The target is an RNA-binding S4 domain-containing protein from Alphaproteobacteria.

Target sequence: MKAGQLRLDKWLWFARFARTRSLAARLVGDGHVRINGKRAEAPAKGVCVGDVVTVAAAHATMSVRILALGERRGPAPEARRLYADLSAPDAAGDSNPDASPDHSLESL

Starting nanobody, numbered sequentially along the chain: EVQLVESGGGLVQPGGSLTLSCAASGFTISTYIMAWYRQAPGKKRELVAGIDIQGYTNYMDSVKGRFTISRDNAKNSVYLQMNSLRAEDTAVYYCAAFAYAGGRNYEYWGQGTLVTVSS

All structures and binding outcomes here come from computation, and none has been measured.

Design 1 makes the edit Y108M in CDR3, and predicted affinity holds level. Tyr108 rests against target Pro97, whereas methionine meets target Ser95 in a shifted pose. Binder Tyr100, Ala101 and Tyr106 pick up packing on target Asp85, Pro101 and Ala99, respectively, but these contacts bring no net benefit. The starting sequence remains the parent, the best design so far and the base for further edits.

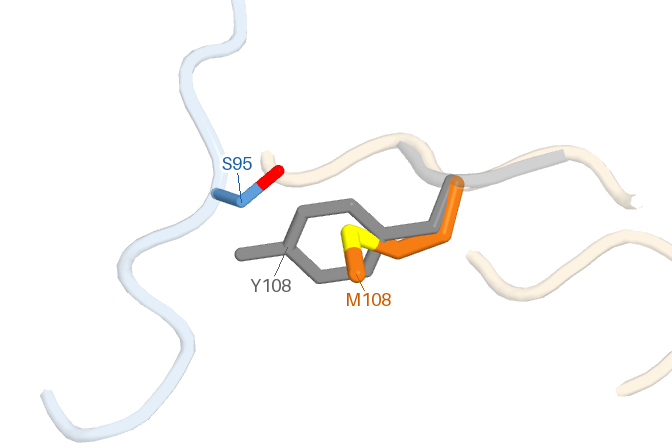
Y108M near target Ser95, with the old binder laid onto the new pose, the old side chain gray, the new one orange and the target blue. Dashes in these pictures mark polar contacts in a single prediction; the text goes by what most predictions agree on, which may be fewer bonds.

With F98S in CDR3, design 2 sees predicted affinity fall sharply. Phe98 lies against target Arg65, while the serine variant has no reliable pose. An aromatic face is a good partner for arginine's flat, charged group, and serine is probably too small to replace it.

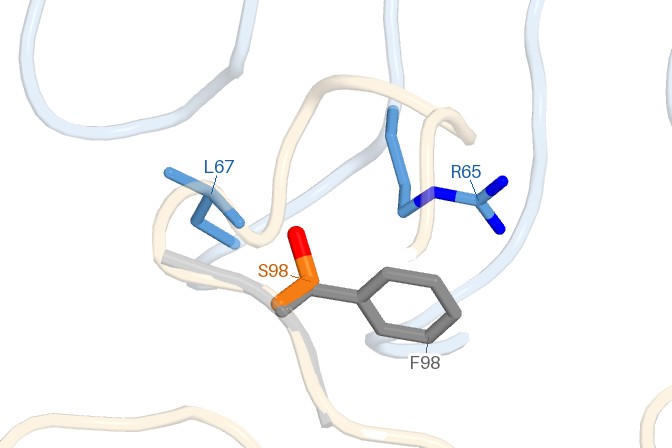
F98S overlaid on the parent's pose, beside target Arg65 and Leu67.

Design 3 pairs R104E with N105Y in CDR3. Predicted affinity falls steeply. In the parent, Arg104 has no lasting target contact and Asn105 sits against target Ala84. The variant cannot be placed with confidence, and the cause could be the charge reversal, the bulkier ring or both.

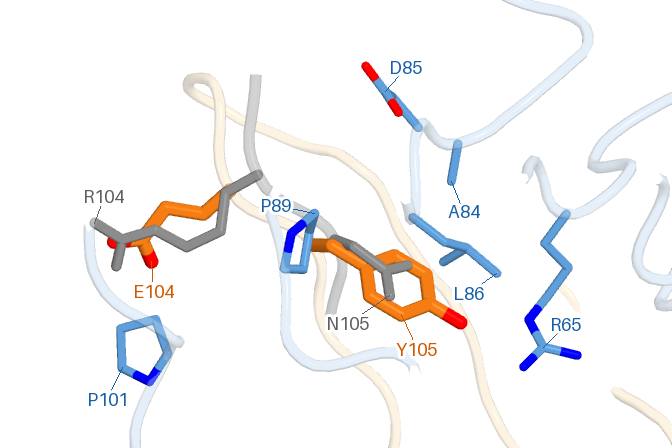
R104E and N105Y on the parent's pose, with target Arg65, Ala84, Asp85 and Leu86.

Design 4 carries N58V in CDR2, and predicted affinity falls far below the parent's. Asn58 packs against target Cys48; with valine, no convincing complex forms in the prediction. The two side chains are similar in size, so the loss of the polar amide or the branching near the backbone may be responsible.

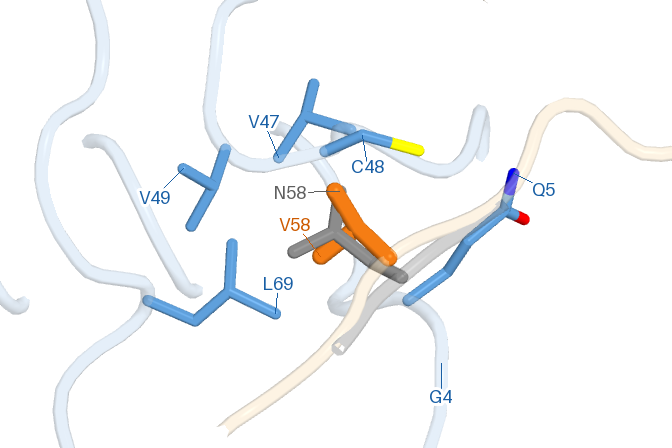
N58V on the parent's pose, near target Gly4, Cys48 and Val49.

Y56R, also in CDR2, leaves predicted affinity about unchanged in design 5. Tyr56 only grazes target Lys2, while arginine forms a salt bridge with target Glu71 as the pose moves. The charge pair may only repay the cost of shedding water and ordering a flexible side chain. The edit is not kept.

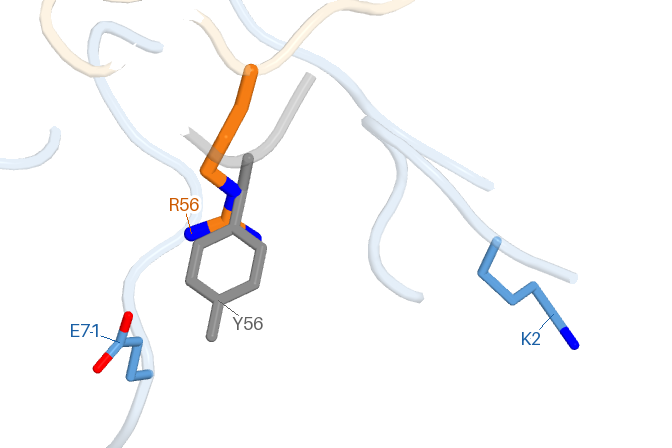
Y56R with target Lys2 and Glu71.

Design 6 introduces N58L, and predicted affinity falls heavily. The parent's contact between Asn58 and target Cys48 gives way to an uncertain pose. Leucine branches at the same carbon as asparagine, so together with valine it points to the missing amide as the likelier problem.

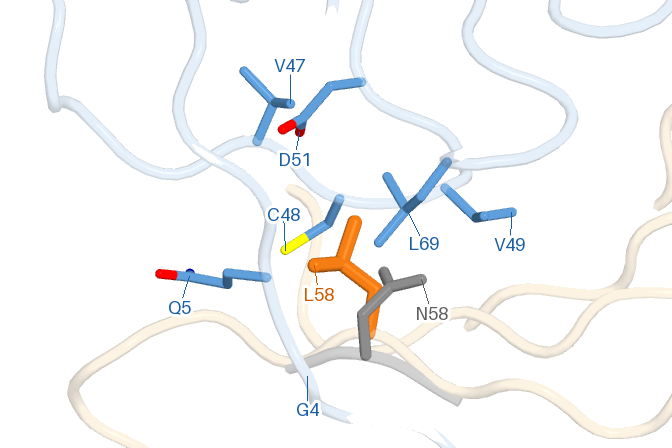
N58L overlaid on the parent's pose, among target Gly4, Cys48, Val49 and Asp51.

R104V and E107L come together in design 7, where predicted affinity falls by a wide margin. Binder Arg104 has no regular partner, but Glu107 in CDR3 forms a salt bridge with target Arg65. Leucine cannot supply that charge, which could explain why no dependable pose emerges, although the two edits are not separated.

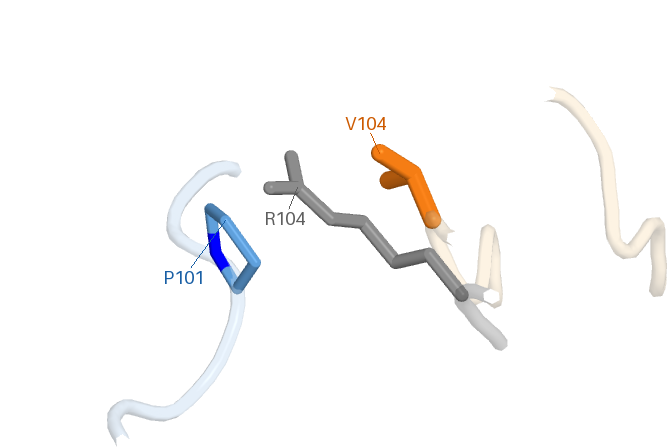
R104V on the parent's pose, with target Pro101.

For design 8 the edit is Y56K, and predicted affinity stays about level. The pose shifts, tyrosine's faint touch on target Lys2 disappears, and the new lysine finds no steady partner. As with arginine, a long, positive side chain seems to offer nothing extra here.

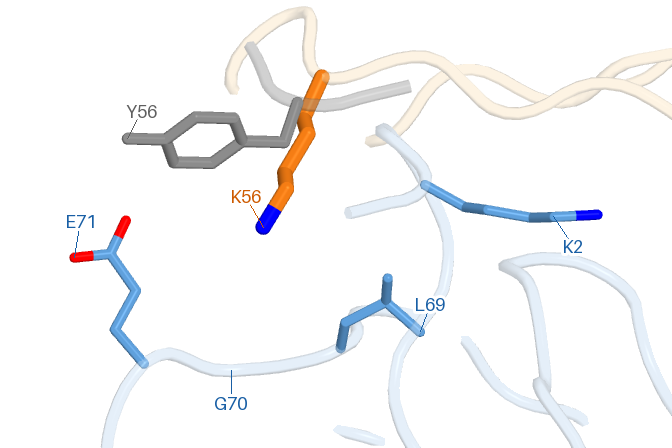
Y56K with target Lys2, Leu69, Gly70 and Glu71.

Design 9 combines N58F with Y100V, and predicted affinity falls sharply. Binder Asn58 had packed on target Cys48, while Tyr100 in CDR3 had brushed target Leu67, Arg80 and Tyr83. The variant has no trustworthy pose. Earlier edits suggest that losing Asn58 could be enough, so this says little about position 100.

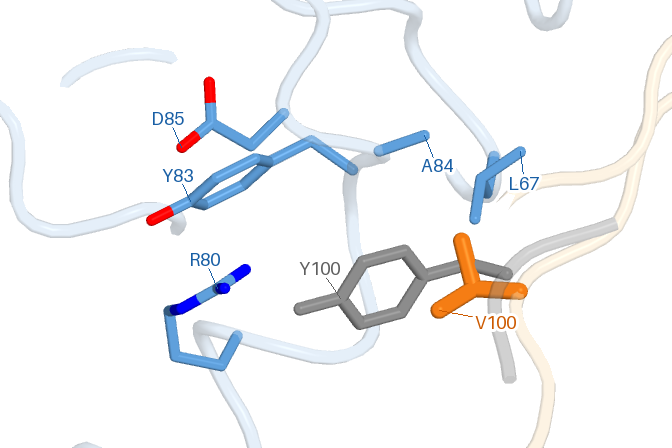
Y100V on the parent's pose, near target Leu67, Arg80 and Tyr83.

Design 10 carries Y56S, and predicted affinity rises. The pose adjusts, and tyrosine's light contact with target Lys2 becomes an equally light one between serine and target Gly4. These contacts do not explain the gain, though a small residue may let CDR2 settle in a way that tyrosine, arginine and lysine do not. This design becomes the parent.

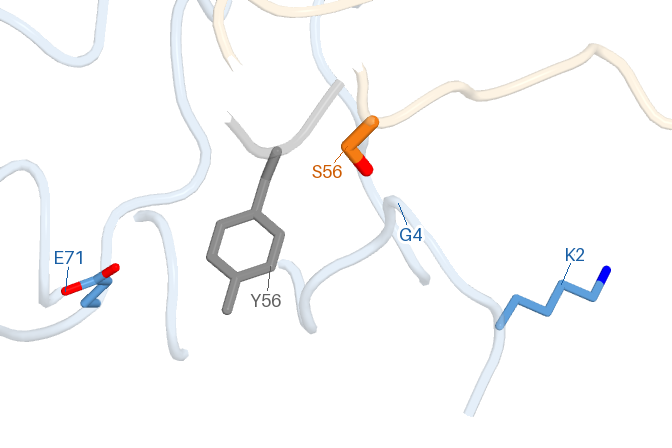
Y56S with target Lys2, Gly4 and Glu71.

Adding N58F and F98W gives design 11, whose predicted affinity falls steeply. The parent sets Asn58 against target Cys48 and Phe98 against target Arg65, but the variant cannot be positioned reliably. Tryptophan stays aromatic while adding bulk, and its own effect cannot be told apart from that of replacing Asn58.

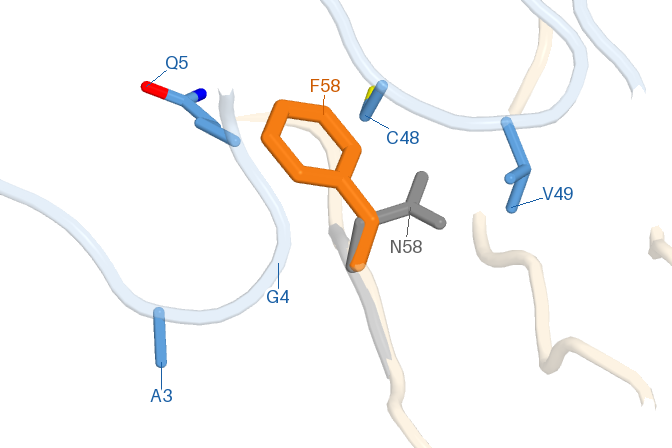
N58F overlaid on the parent's pose, near target Gly4, Cys48 and Val49.

In design 12, with A101I and Y108T in CDR3, predicted affinity rises. Neither position has a steady target contact in the parent; afterwards Ile101 still has none, and Thr108 just reaches target Asp94. The larger changes lie elsewhere in the shifted pose. Binder Asn58 gains a hydrogen bond to the backbone of target Val49, and binder Asn105 hydrogen-bonds to target Arg80 and packs against Asp85. Binder Lys64 also loses its close approach to the like-charged target Lys2. The benefit looks indirect and cannot be assigned to either edit. Both pass into the new parent.

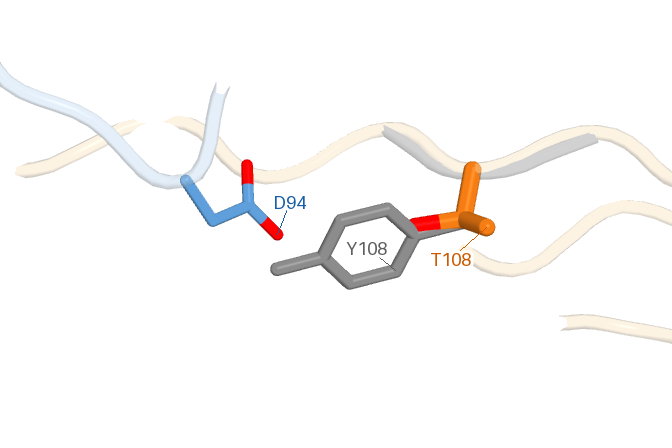
Y108T near target Asp94, with the old binder laid onto the new pose.

Design 13 makes the edit F98M. Predicted affinity falls a long way, and Phe98's packing on target Arg65 gives way to an unresolved pose. Methionine is sizeable and hydrophobic yet fares badly, as serine did, which suggests that the flat aromatic ring itself matters.

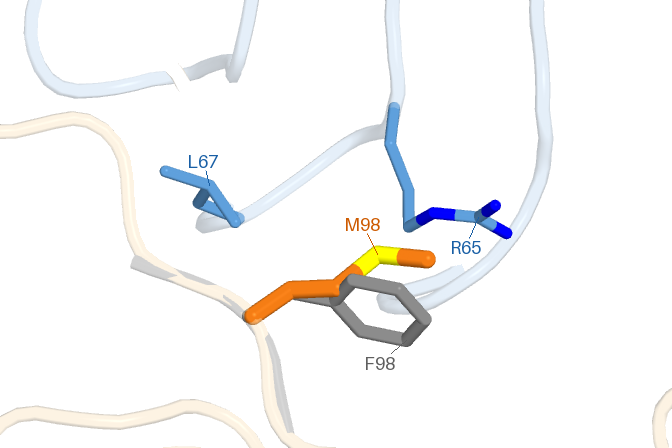
F98M on the parent's pose, beside target Arg65 and Leu67.

With R104F in design 14, predicted affinity falls sharply. Binder Arg104 has no persistent target contact and the variant has no credible pose, so contacts offer no explanation. The arginine may support the shape or charge balance of CDR3, and its loss may also have contributed in designs 3 and 7.

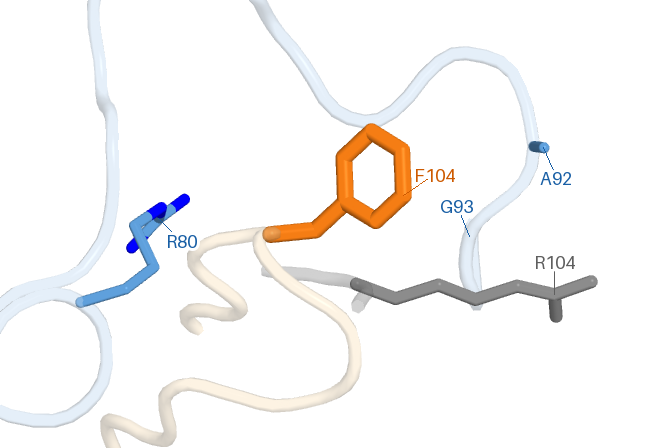
R104F overlaid on the parent's pose, with target Arg80, Ala92 and Gly93.

Design 15 joins I33V in CDR1 with Y100V, and predicted affinity falls. Val33 keeps isoleucine's packing on target Val49 and Leu67. Binder Tyr100 had lain against target Arg80 and Arg81, whereas Val100 meets target Leu67 and Ala84. As the pose moves, binder Asn105 loses its hydrogen bond to target Arg80 and its packing on Asp85, a plausible source of the decline. The parent stays.

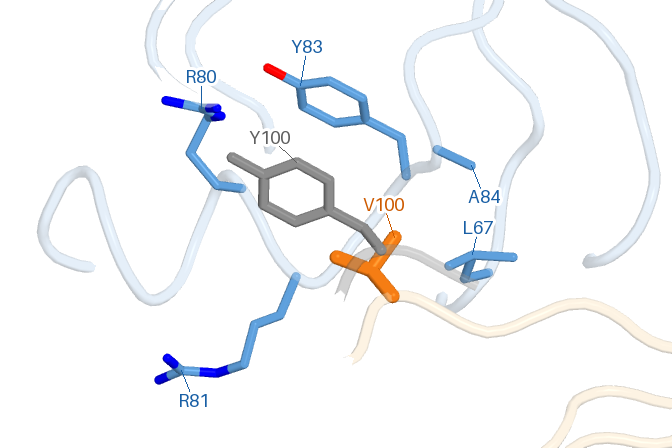
Y100V among target Leu67, Arg80, Arg81, Tyr83 and Ala84.

Design 16 takes I33V alone, and predicted affinity rises. The shorter side chain still covers target Val49 and Leu67, and may allow a better seating on this hydrophobic patch. In the shifted pose, binder Asp61 gains a salt bridge with target Lys2, while binder Tyr100 leaves target Arg81. The comparison points to Y100V as the harmful edit in design 15. I33V is kept.

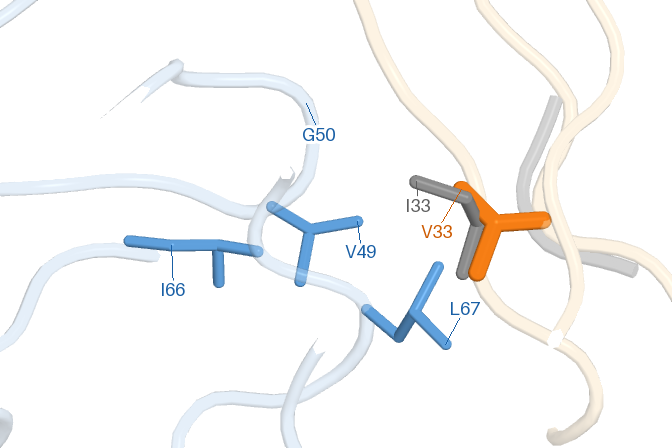
I33V with target Val49, Gly50, Ile66 and Leu67.

Design 16 is the best overall. It carries I33V, Y56S, A101I and Y108T, and its predicted affinity is far above that of the start, with a confidently modelled interface.

Final sequence: EVQLVESGGGLVQPGGSLTLSCAASGFTISTYVMAWYRQAPGKKRELVAGIDIQGSTNYMDSVKGRFTISRDNAKNSVYLQMNSLRAEDTAVYYCAAFAYIGGRNYETWGQGTLVTVSS

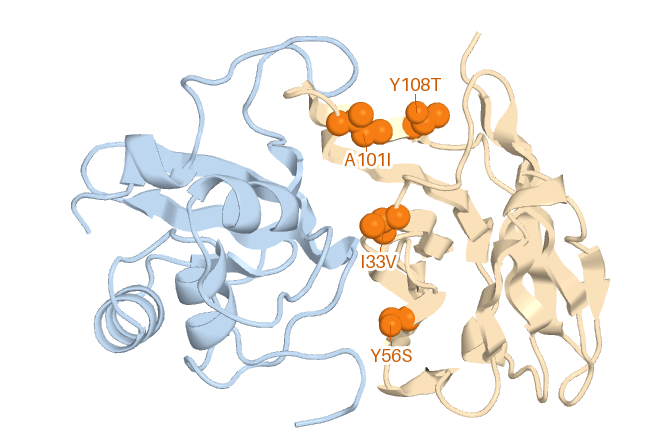
The final complex, with the target pale blue, the binder pale orange and side chains that differ from the start as orange spheres.

The predictions favor a binder that surrounds target Arg65 with an aromatic ring from Phe98, a negative charge from Glu107 and a hydrogen bond from framework Tyr37. Along target Cys48 to Gly50, they favor compact hydrophobic packing from binder Val33 and a polar amide at Asn58, which bonds to the target's Val49 backbone. Binder Tyr37 and Leu47 engage target Gly50, and binder Asp61 pairs with target Lys2, though these framework positions are untested. Around target Arg80, Ala84 and Asp85, the preferred arrangement uses the ring of binder Tyr100 and the hydrogen bonds of Asn105. Support for binder Asn105 and Glu107 comes only from contacts and paired edits.

At the binder's margins, the predictions favor a small serine at 56, Ile101 together with Thr108, and keeping Arg104 despite its lack of a steady partner. They argue against hydrophobic replacements at 58, non-aromatic residues at 98 and valine at 100, and show no gain from a positive charge at 56.